The target was the cobalamin biosynthesis protein CbiX from Arcobacteraceae, possibly a single domain of it, and the binder was a 122-residue nanobody. Every structure, and the effect of every mutation, was computed rather than measured.

Target: MNSLILIAHGSRVEDSNNEVVSLIKRLKDKNKDENLCISYAFLELAEPSIEHSIKEQIKKGCKKIILLPYFLAQGKHVKVDIPNEINKYKDLHKNIEFVLLPHLGANDMIIDLILSNAKGKI

Starting nanobody, numbered sequentially: QVQLQESGGGLVQAGGSLRLSCAASGRTSDILIMGWFRQAPGKEREFVAAVDWVGDITYNADSVKGRFTISRDNAKNTVSLQMNSLKPEDTAVYYCAAASRNRRVEEFANYWGQGTQVTVSS

Co-folded model of the target and the binder:
Amino acid sequence: MNSLILIAHGSRVEDSNNEVVSLIKRLKDKNKDENLCISYAFLELAEPSIEHSIKEQIKKGCKKIILLPYFLAQGKHVKVDIPNEINKYKDLHKNIEFVLLPHLGANDMIIDLILSNAKGKI
Amino acid sequence: QVQLQESGGGLVQAGGSLRLSCAASGRTSDILIMGWFRQAPGKEREFVAAVDWVGDITYNADSVKGRFTISRDNAKNTVSLQMNSLKPEDTAVYYCAAASRNRRVEEFANYWGQGTQVTVSS
């Protein structure tokens, strides 16, 4: 069984965190893969933490955990903090495959999305 | 509106086990978190355990870790609390709780059940 964890920054503003939760609900509703569990984590300021979310996926029997940073730009969190956090859990759970994907903004489909949004207004 | 119905309370000897169940009805599609609080005579209501309905993440109070297990039923509107290695200190009214807006683990509840008595004798 595989797990996808969306990693967001976290905020003291609950509405910001609730947008992430709503996104996960919609992702789960659209997901057709019965072998893919979808969850989320926050880097700071909100629950669940990355550690807590990973432990829960392992407890469910997931052998592969895919982590996607929900960030548009590559800052210190994407370059340093998230990779360092994930490397700790690779060392602790050698029987689990951890795959850290590039942040969402690095996907070339973001270009098509931006242009599509603009075309409705030009 | 969400309505909550607890079941499974009762009298048990110390060291024994008991399973509580709670079924939600009404506008259950909006549930974000569901779980259990308890209140002993003369004490404040305290958090016991919860399930994040969106991320499928479980939370436990330190006082019950390793002894109590919260789980989601195959009917996704039901949570159960398996209580093992019960102690006289676990004697309390146990309340099912749910929230549709607030995800704060120790403060989440918008909706409450009527409560079910758990009594642990020596």

The nanobody bound mainly through CDR2 in the model. Its Val54 lay against the target's helical Val21, Ile24 and Lys25, while Asp52 and the Gly55 backbone hydrogen-bonded to the target's strand at Tyr40 and Ser39. Binder residues 56 to 59 covered the target's Glu47–Pro48 loop and the following helix. CDR1's Ser29 reached target Lys25, and CDR3's Arg103 met target Val21, Tyr40 and Glu47. Each design was compared with the template, the best design up to that point.

## Design 1

With Leu32→Trp, Trp53→Gln, Val54→Ala and Arg103→Leu, the nanobody was expected to be a much weaker binder. No reliable pose emerged. Alanine probably covered less of the target's Val21 and Ile24, and leucine could not make Arg103's side-chain hydrogen bonds, but the four effects were inseparable.

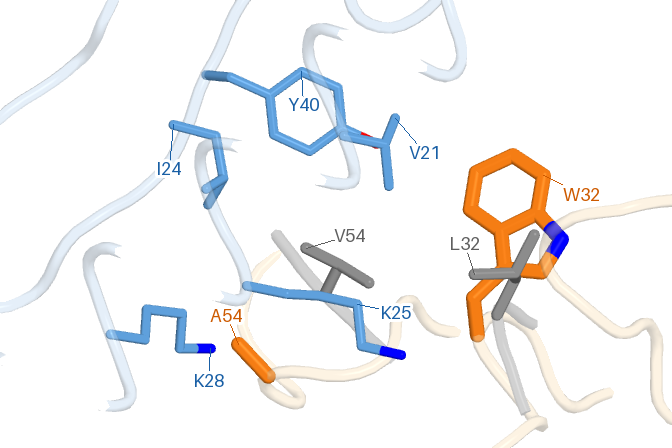
Val54→Ala and Leu32→Trp laid onto the template's pose near target Val21, Ile24 and Lys25, with old side chains gray, new ones orange and target residues blue. In every panel, a dashed line is a polar contact in that particular model; only those that persist from model to model count as bonds in the text.

## Design 2

Val54→Leu and Gly55→Asn also gave a far weaker predicted binder, with no dependable placement. Val54 had nestled against the target helix and Gly55 had bonded to target Ser39, so larger side chains may have crowded this close approach.

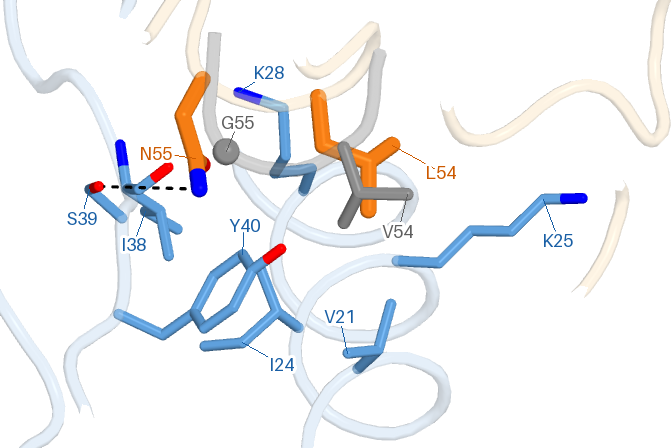
Val54→Leu and Gly55→Asn laid out beside target Val21, Ile24, Ser39 and Tyr40.

## Design 3

Leu32→Val with Asn102→Leu was expected to make a stronger binder, and became the template. Val32 settled against target Val21, which leucine had only grazed. Where Asn102 had made no lasting contact, Leu102 covered target Val21 and Tyr40 and formed a backbone hydrogen bond to Asn18. The binder's Arg101 also gained a salt bridge to target Asp15 and contact with Asn18. Burying this hydrophobic patch plausibly helped seat CDR3.

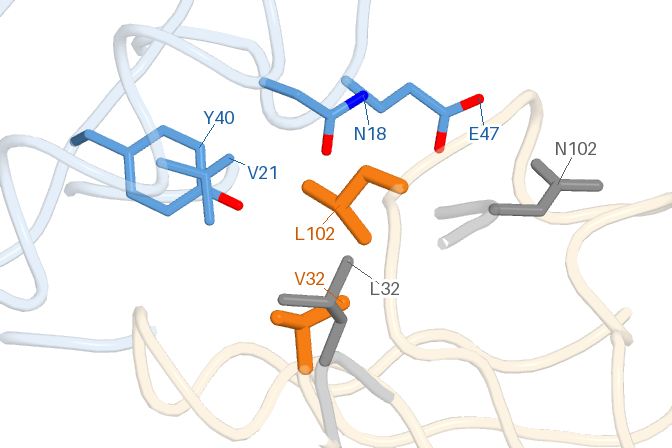
Asn102→Leu and Leu32→Val beside target Asn18, Val21 and Tyr40.

## Design 4

Ile57→Val and Arg101→Thr produced a design expected to bind more weakly. Val57 kept isoleucine's contacts with target Pro48, His52 and Glu56. Short, neutral Thr101 lost the salt bridge to target Asp15 and hardly reached Asn18, making it the likelier cause.

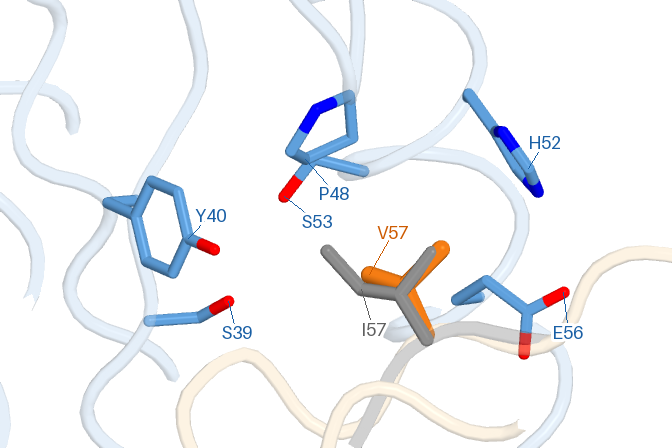
Ile57→Val beside target Pro48, His52 and Glu56.

## Design 5

Val54→Ile and Ile57→Val left predicted binding essentially unchanged, and the template stayed. Ile54 added contact with target Tyr40 but lost the backbone bond to Lys28, while Val57 preserved its contacts. Backbone bonds from binder Gly55 and Thr58 to target Ser39 and Glu56 disappeared, as did Asp52's packing on target Tyr40, perhaps offsetting the gain.

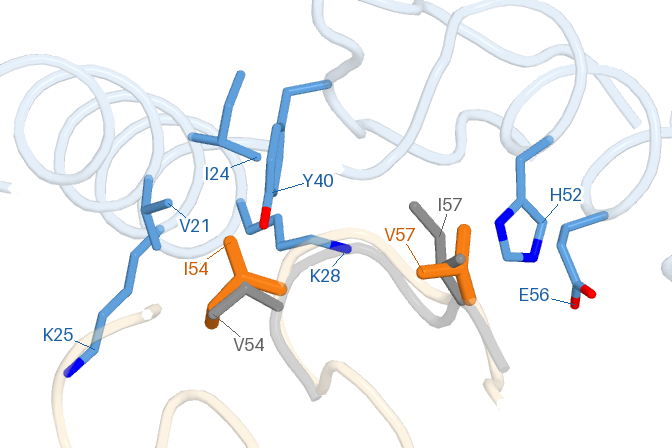
Val54→Ile and Ile57→Val with target Val21, Ile24, Tyr40 and His52.

## Design 6

Combining Ile57→Leu, Tyr59→Asn, Leu102→Tyr and Arg103→Glu was expected to yield a much weaker binder. Its pose was uncertain. In the template, Arg103 had formed a salt bridge with target Glu14, which glutamate would tend to repel. Asparagine also offered less surface than Tyr59 had laid against target Glu47 and His52.

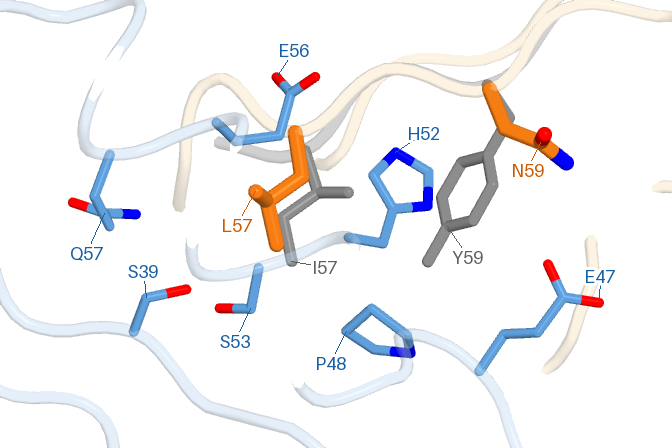
Ile57→Leu and Tyr59→Asn laid onto the template's pose near target Glu47, Pro48 and His52.

## Design 7

A far weaker binder was also predicted for Thr58→Ala, Tyr59→Ile and Arg103→Asn, which found no convincing pose. The mutations removed a hydroxyl bonded to target Glu56 and Lys59, a ring against target His52 and the charge paired with target Glu14. Any of these losses could have mattered.

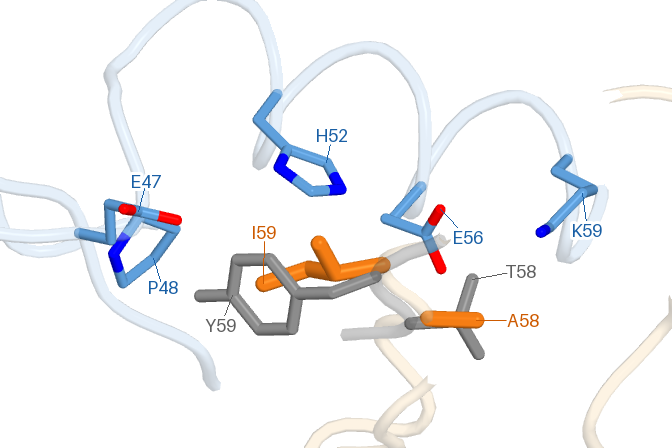
Tyr59→Ile and Thr58→Ala laid onto the template's pose near target His52, Glu56 and Lys59.

## Design 8

The design carrying Gly55→Ala, Ile57→Val, Glu107→Ser and Asn110→Asp was expected to be a stronger binder and replaced the template. Ala55 traded glycine's backbone bond to target Ser39 for contact with Tyr40 and Pro48, and binder Leu102 now reached target Phe42. Val57 held its contacts, though binder Asp52 and Thr58 each lost one. Positions 107 and 110 had no persistent target contact before or after. The added methyl at 55 may have filled a small gap, but it was never tested alone.

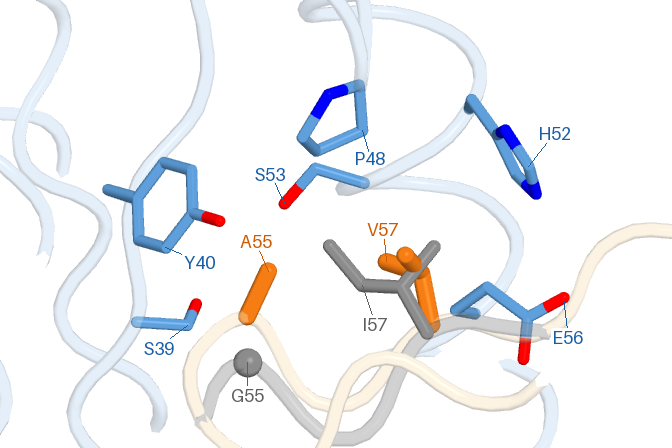
Ile57→Val and Gly55→Ala beside target Tyr40, Pro48 and His52.

## Design 9

Arg101→Thr paired with Arg104→Pro gave a weaker predicted binder. Position 104 only brushed target Glu14 either way, whereas threonine again gave up the Asp15 salt bridge and most contact with Asn18. This added to the case for arginine at 101, although proline may also have constrained the loop.

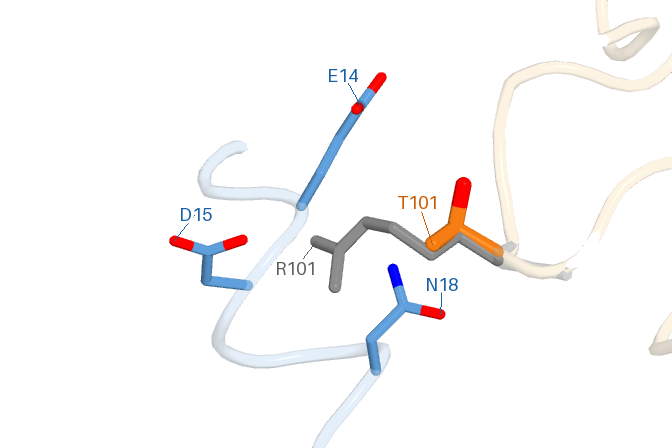
Arg101→Thr beside target Glu14, Asp15 and Asn18.

## Design 10

Asp30→Val, Tyr59→Trp and Arg101→Lys were together expected to weaken binding. Position 30 stayed at the margin of target Lys25, and Lys101 retained arginine's contacts. Trp59 shifted from target Glu47 to Pro48 and added a hydrogen bond to His52. Binder Arg103 stopped packing against target Glu14, but binder Glu106 escaped its unfavorable proximity to Glu47. These mixed changes did not clearly explain the decline.

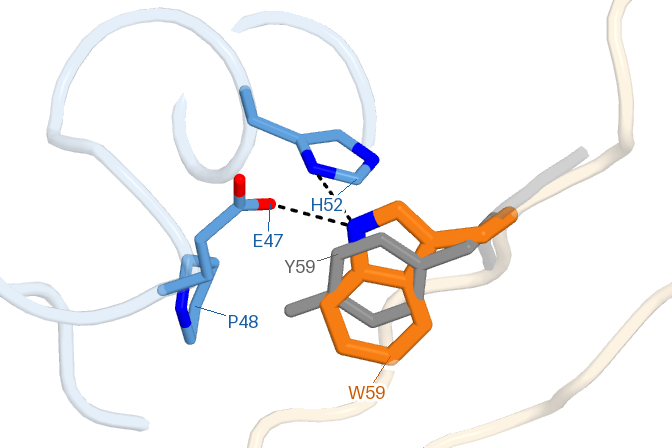
Tyr59→Trp beside target Glu47, Pro48 and His52.

## Design 11

With Val32→Phe, Asp56→Tyr, Thr58→Tyr and Tyr59→Leu, the expectation was a weaker binder. Tyr56 replaced salt bridges to target Lys28 and Lys60 with a hydrogen bond and packing, and Leu59 lost target Glu47. Phe32 gained target Lys25 and Tyr58 lay against target Glu56. New backbone bonds formed from binder residues 30 and 104, but those from Ser29 and Val54 vanished, along with Val54's contact with target Val21. The extra bulk apparently did not repay the lost charge pairing.

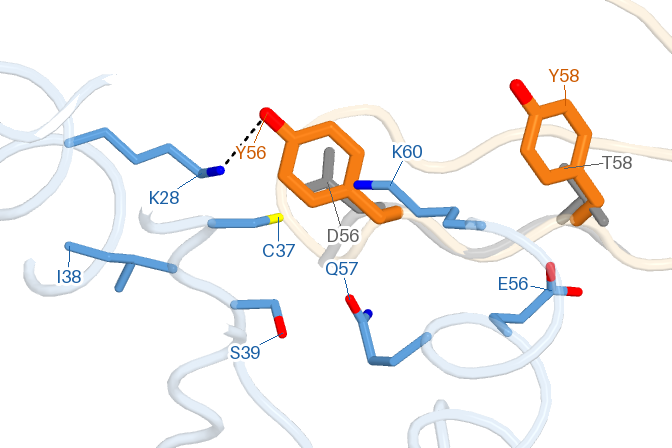
Asp56→Tyr and Thr58→Tyr beside target Lys28, Glu56 and Lys60.

## Design 12

Val54→Thr, Thr58→Arg, Arg101→Ser and Leu102→Lys made for a much weaker predicted binder, without a trustworthy pose. Positions 54 and 102 had both covered target Val21 and Tyr40, where polar groups would probably be costly to bury. Serine also removed the charge facing target Asp15.

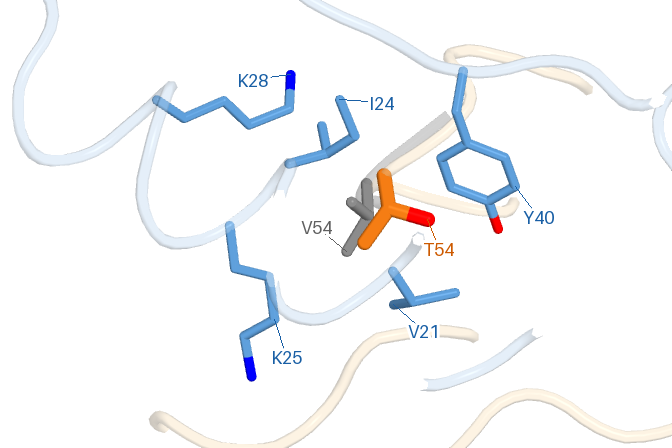
Val54→Thr laid onto the template's pose near target Val21, Ile24 and Tyr40.

## Design 13

Asp30→Glu, Leu102→Met and Glu106→Arg were expected to give a stronger binder, and all three were carried forward. Glu106 had sat near the like-charged target Glu47, whereas Arg106 formed a salt bridge with it. Met102 kept target Asn18 and Val21 but lost Tyr40 and Phe42, and position 30 still only skimmed target Lys25. The charge reversal was the most plausible explanation, though it was not isolated.

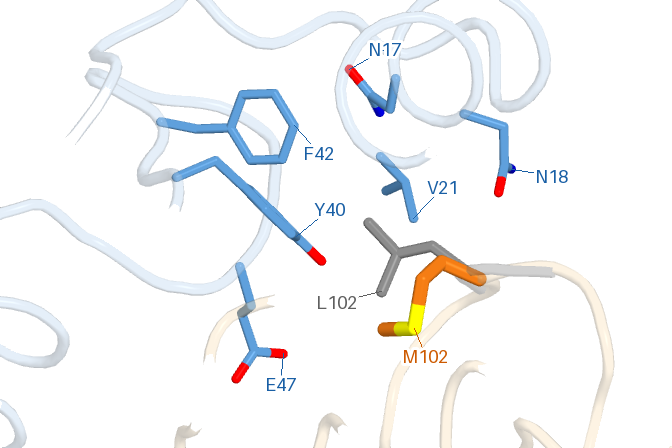
Leu102→Met with target Asn18, Val21, Tyr40 and Phe42.

## Design 14

After Trp53→Phe, Ala55→Val and Tyr59→Arg, the nanobody was expected to be a far weaker binder. It could not be placed with confidence. Trp53 had had little contact with target Lys28, but valine may have overfilled Ala55's space by target Tyr40 and Pro48, and arginine removed the ring resting on target His52.

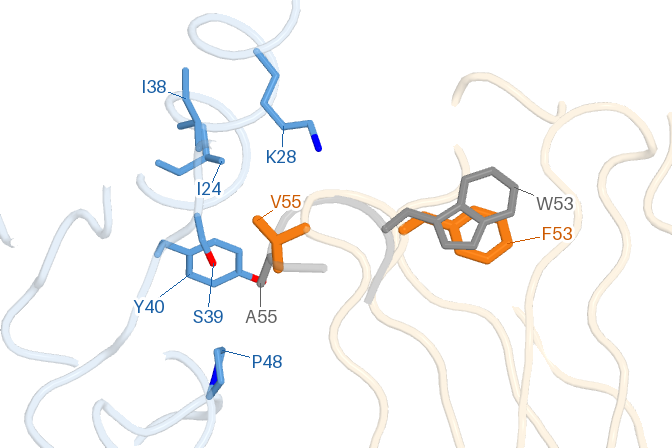
Ala55→Val and Trp53→Phe with target Lys28, Tyr40 and Pro48.

## Design 15

Ser29→Gln, Asp52→Phe and Arg103→His resulted in a weaker predicted binder. Gln29 lost the backbone bond to target Lys25, and His103 hydrogen-bonded to target Glu14 instead of packing against it. Phe52 exchanged a hydrogen bond to target Tyr40 for contact with Glu47 and Pro48, possibly displacing binder Tyr59 and Arg106, which both lost Glu47. Binder Val32 also left target Val21. New backbone bonds from binder residues 55 and 56 seemingly did not compensate.

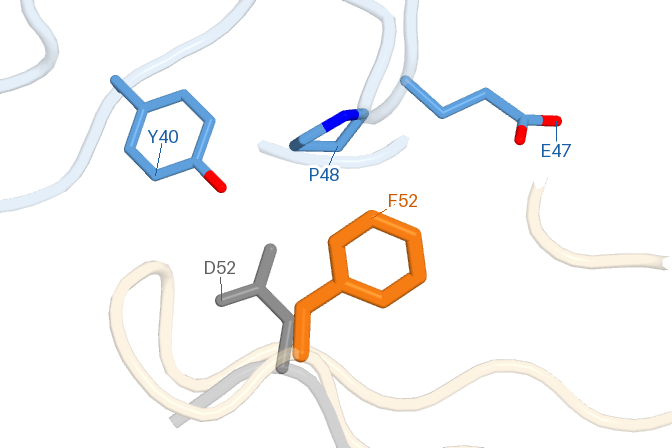
Asp52→Phe beside target Tyr40, Glu47 and Pro48.

## What the predictions favored

Design 13, which built on designs 3 and 8, was the best overall. It was expected to be a much stronger binder than the start, although its modelled interface was only moderately certain.

Final nanobody: QVQLQESGGGLVQAGGSLRLSCAASGRTSEIVIMGWFRQAPGKEREFVAAVDWVADVTYNADSVKGRFTISRDNAKNTVSLQMNSLKPEDTAVYYCAAASRMRRVRSFADYWGQGTQVTVSS

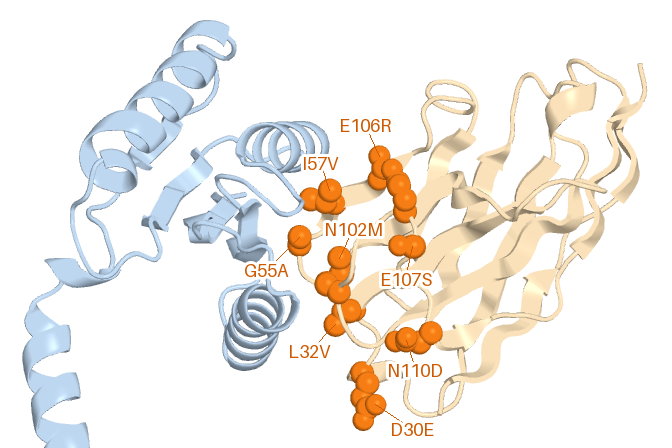
The final complex, with the target pale blue, the binder pale orange and side chains that differ from the start as orange spheres.

The predictions favored nonpolar cover for the target's Val21, Ile24, Tyr40 and Pro48: valine at binder position 32, valine or isoleucine at 54 and 57, alanine at 55, and leucine or methionine at 102. Around this core they favored complementary charges, with binder Arg101, Arg103 and Arg106 facing target Asp15, Glu14 and Glu47, and binder Asp56 facing target Lys28 and Lys60. Binder Asp52, Thr58 and Tyr59 were worth keeping for their contacts with target Tyr40 and His52.

Most mutations were tested in groups, so these preferences remain inferences. The predictions argued against anything larger than alanine at binder position 55, polar groups at 54 or 102, replacing Tyr59, and CDR3 acids facing the target's acidic residues.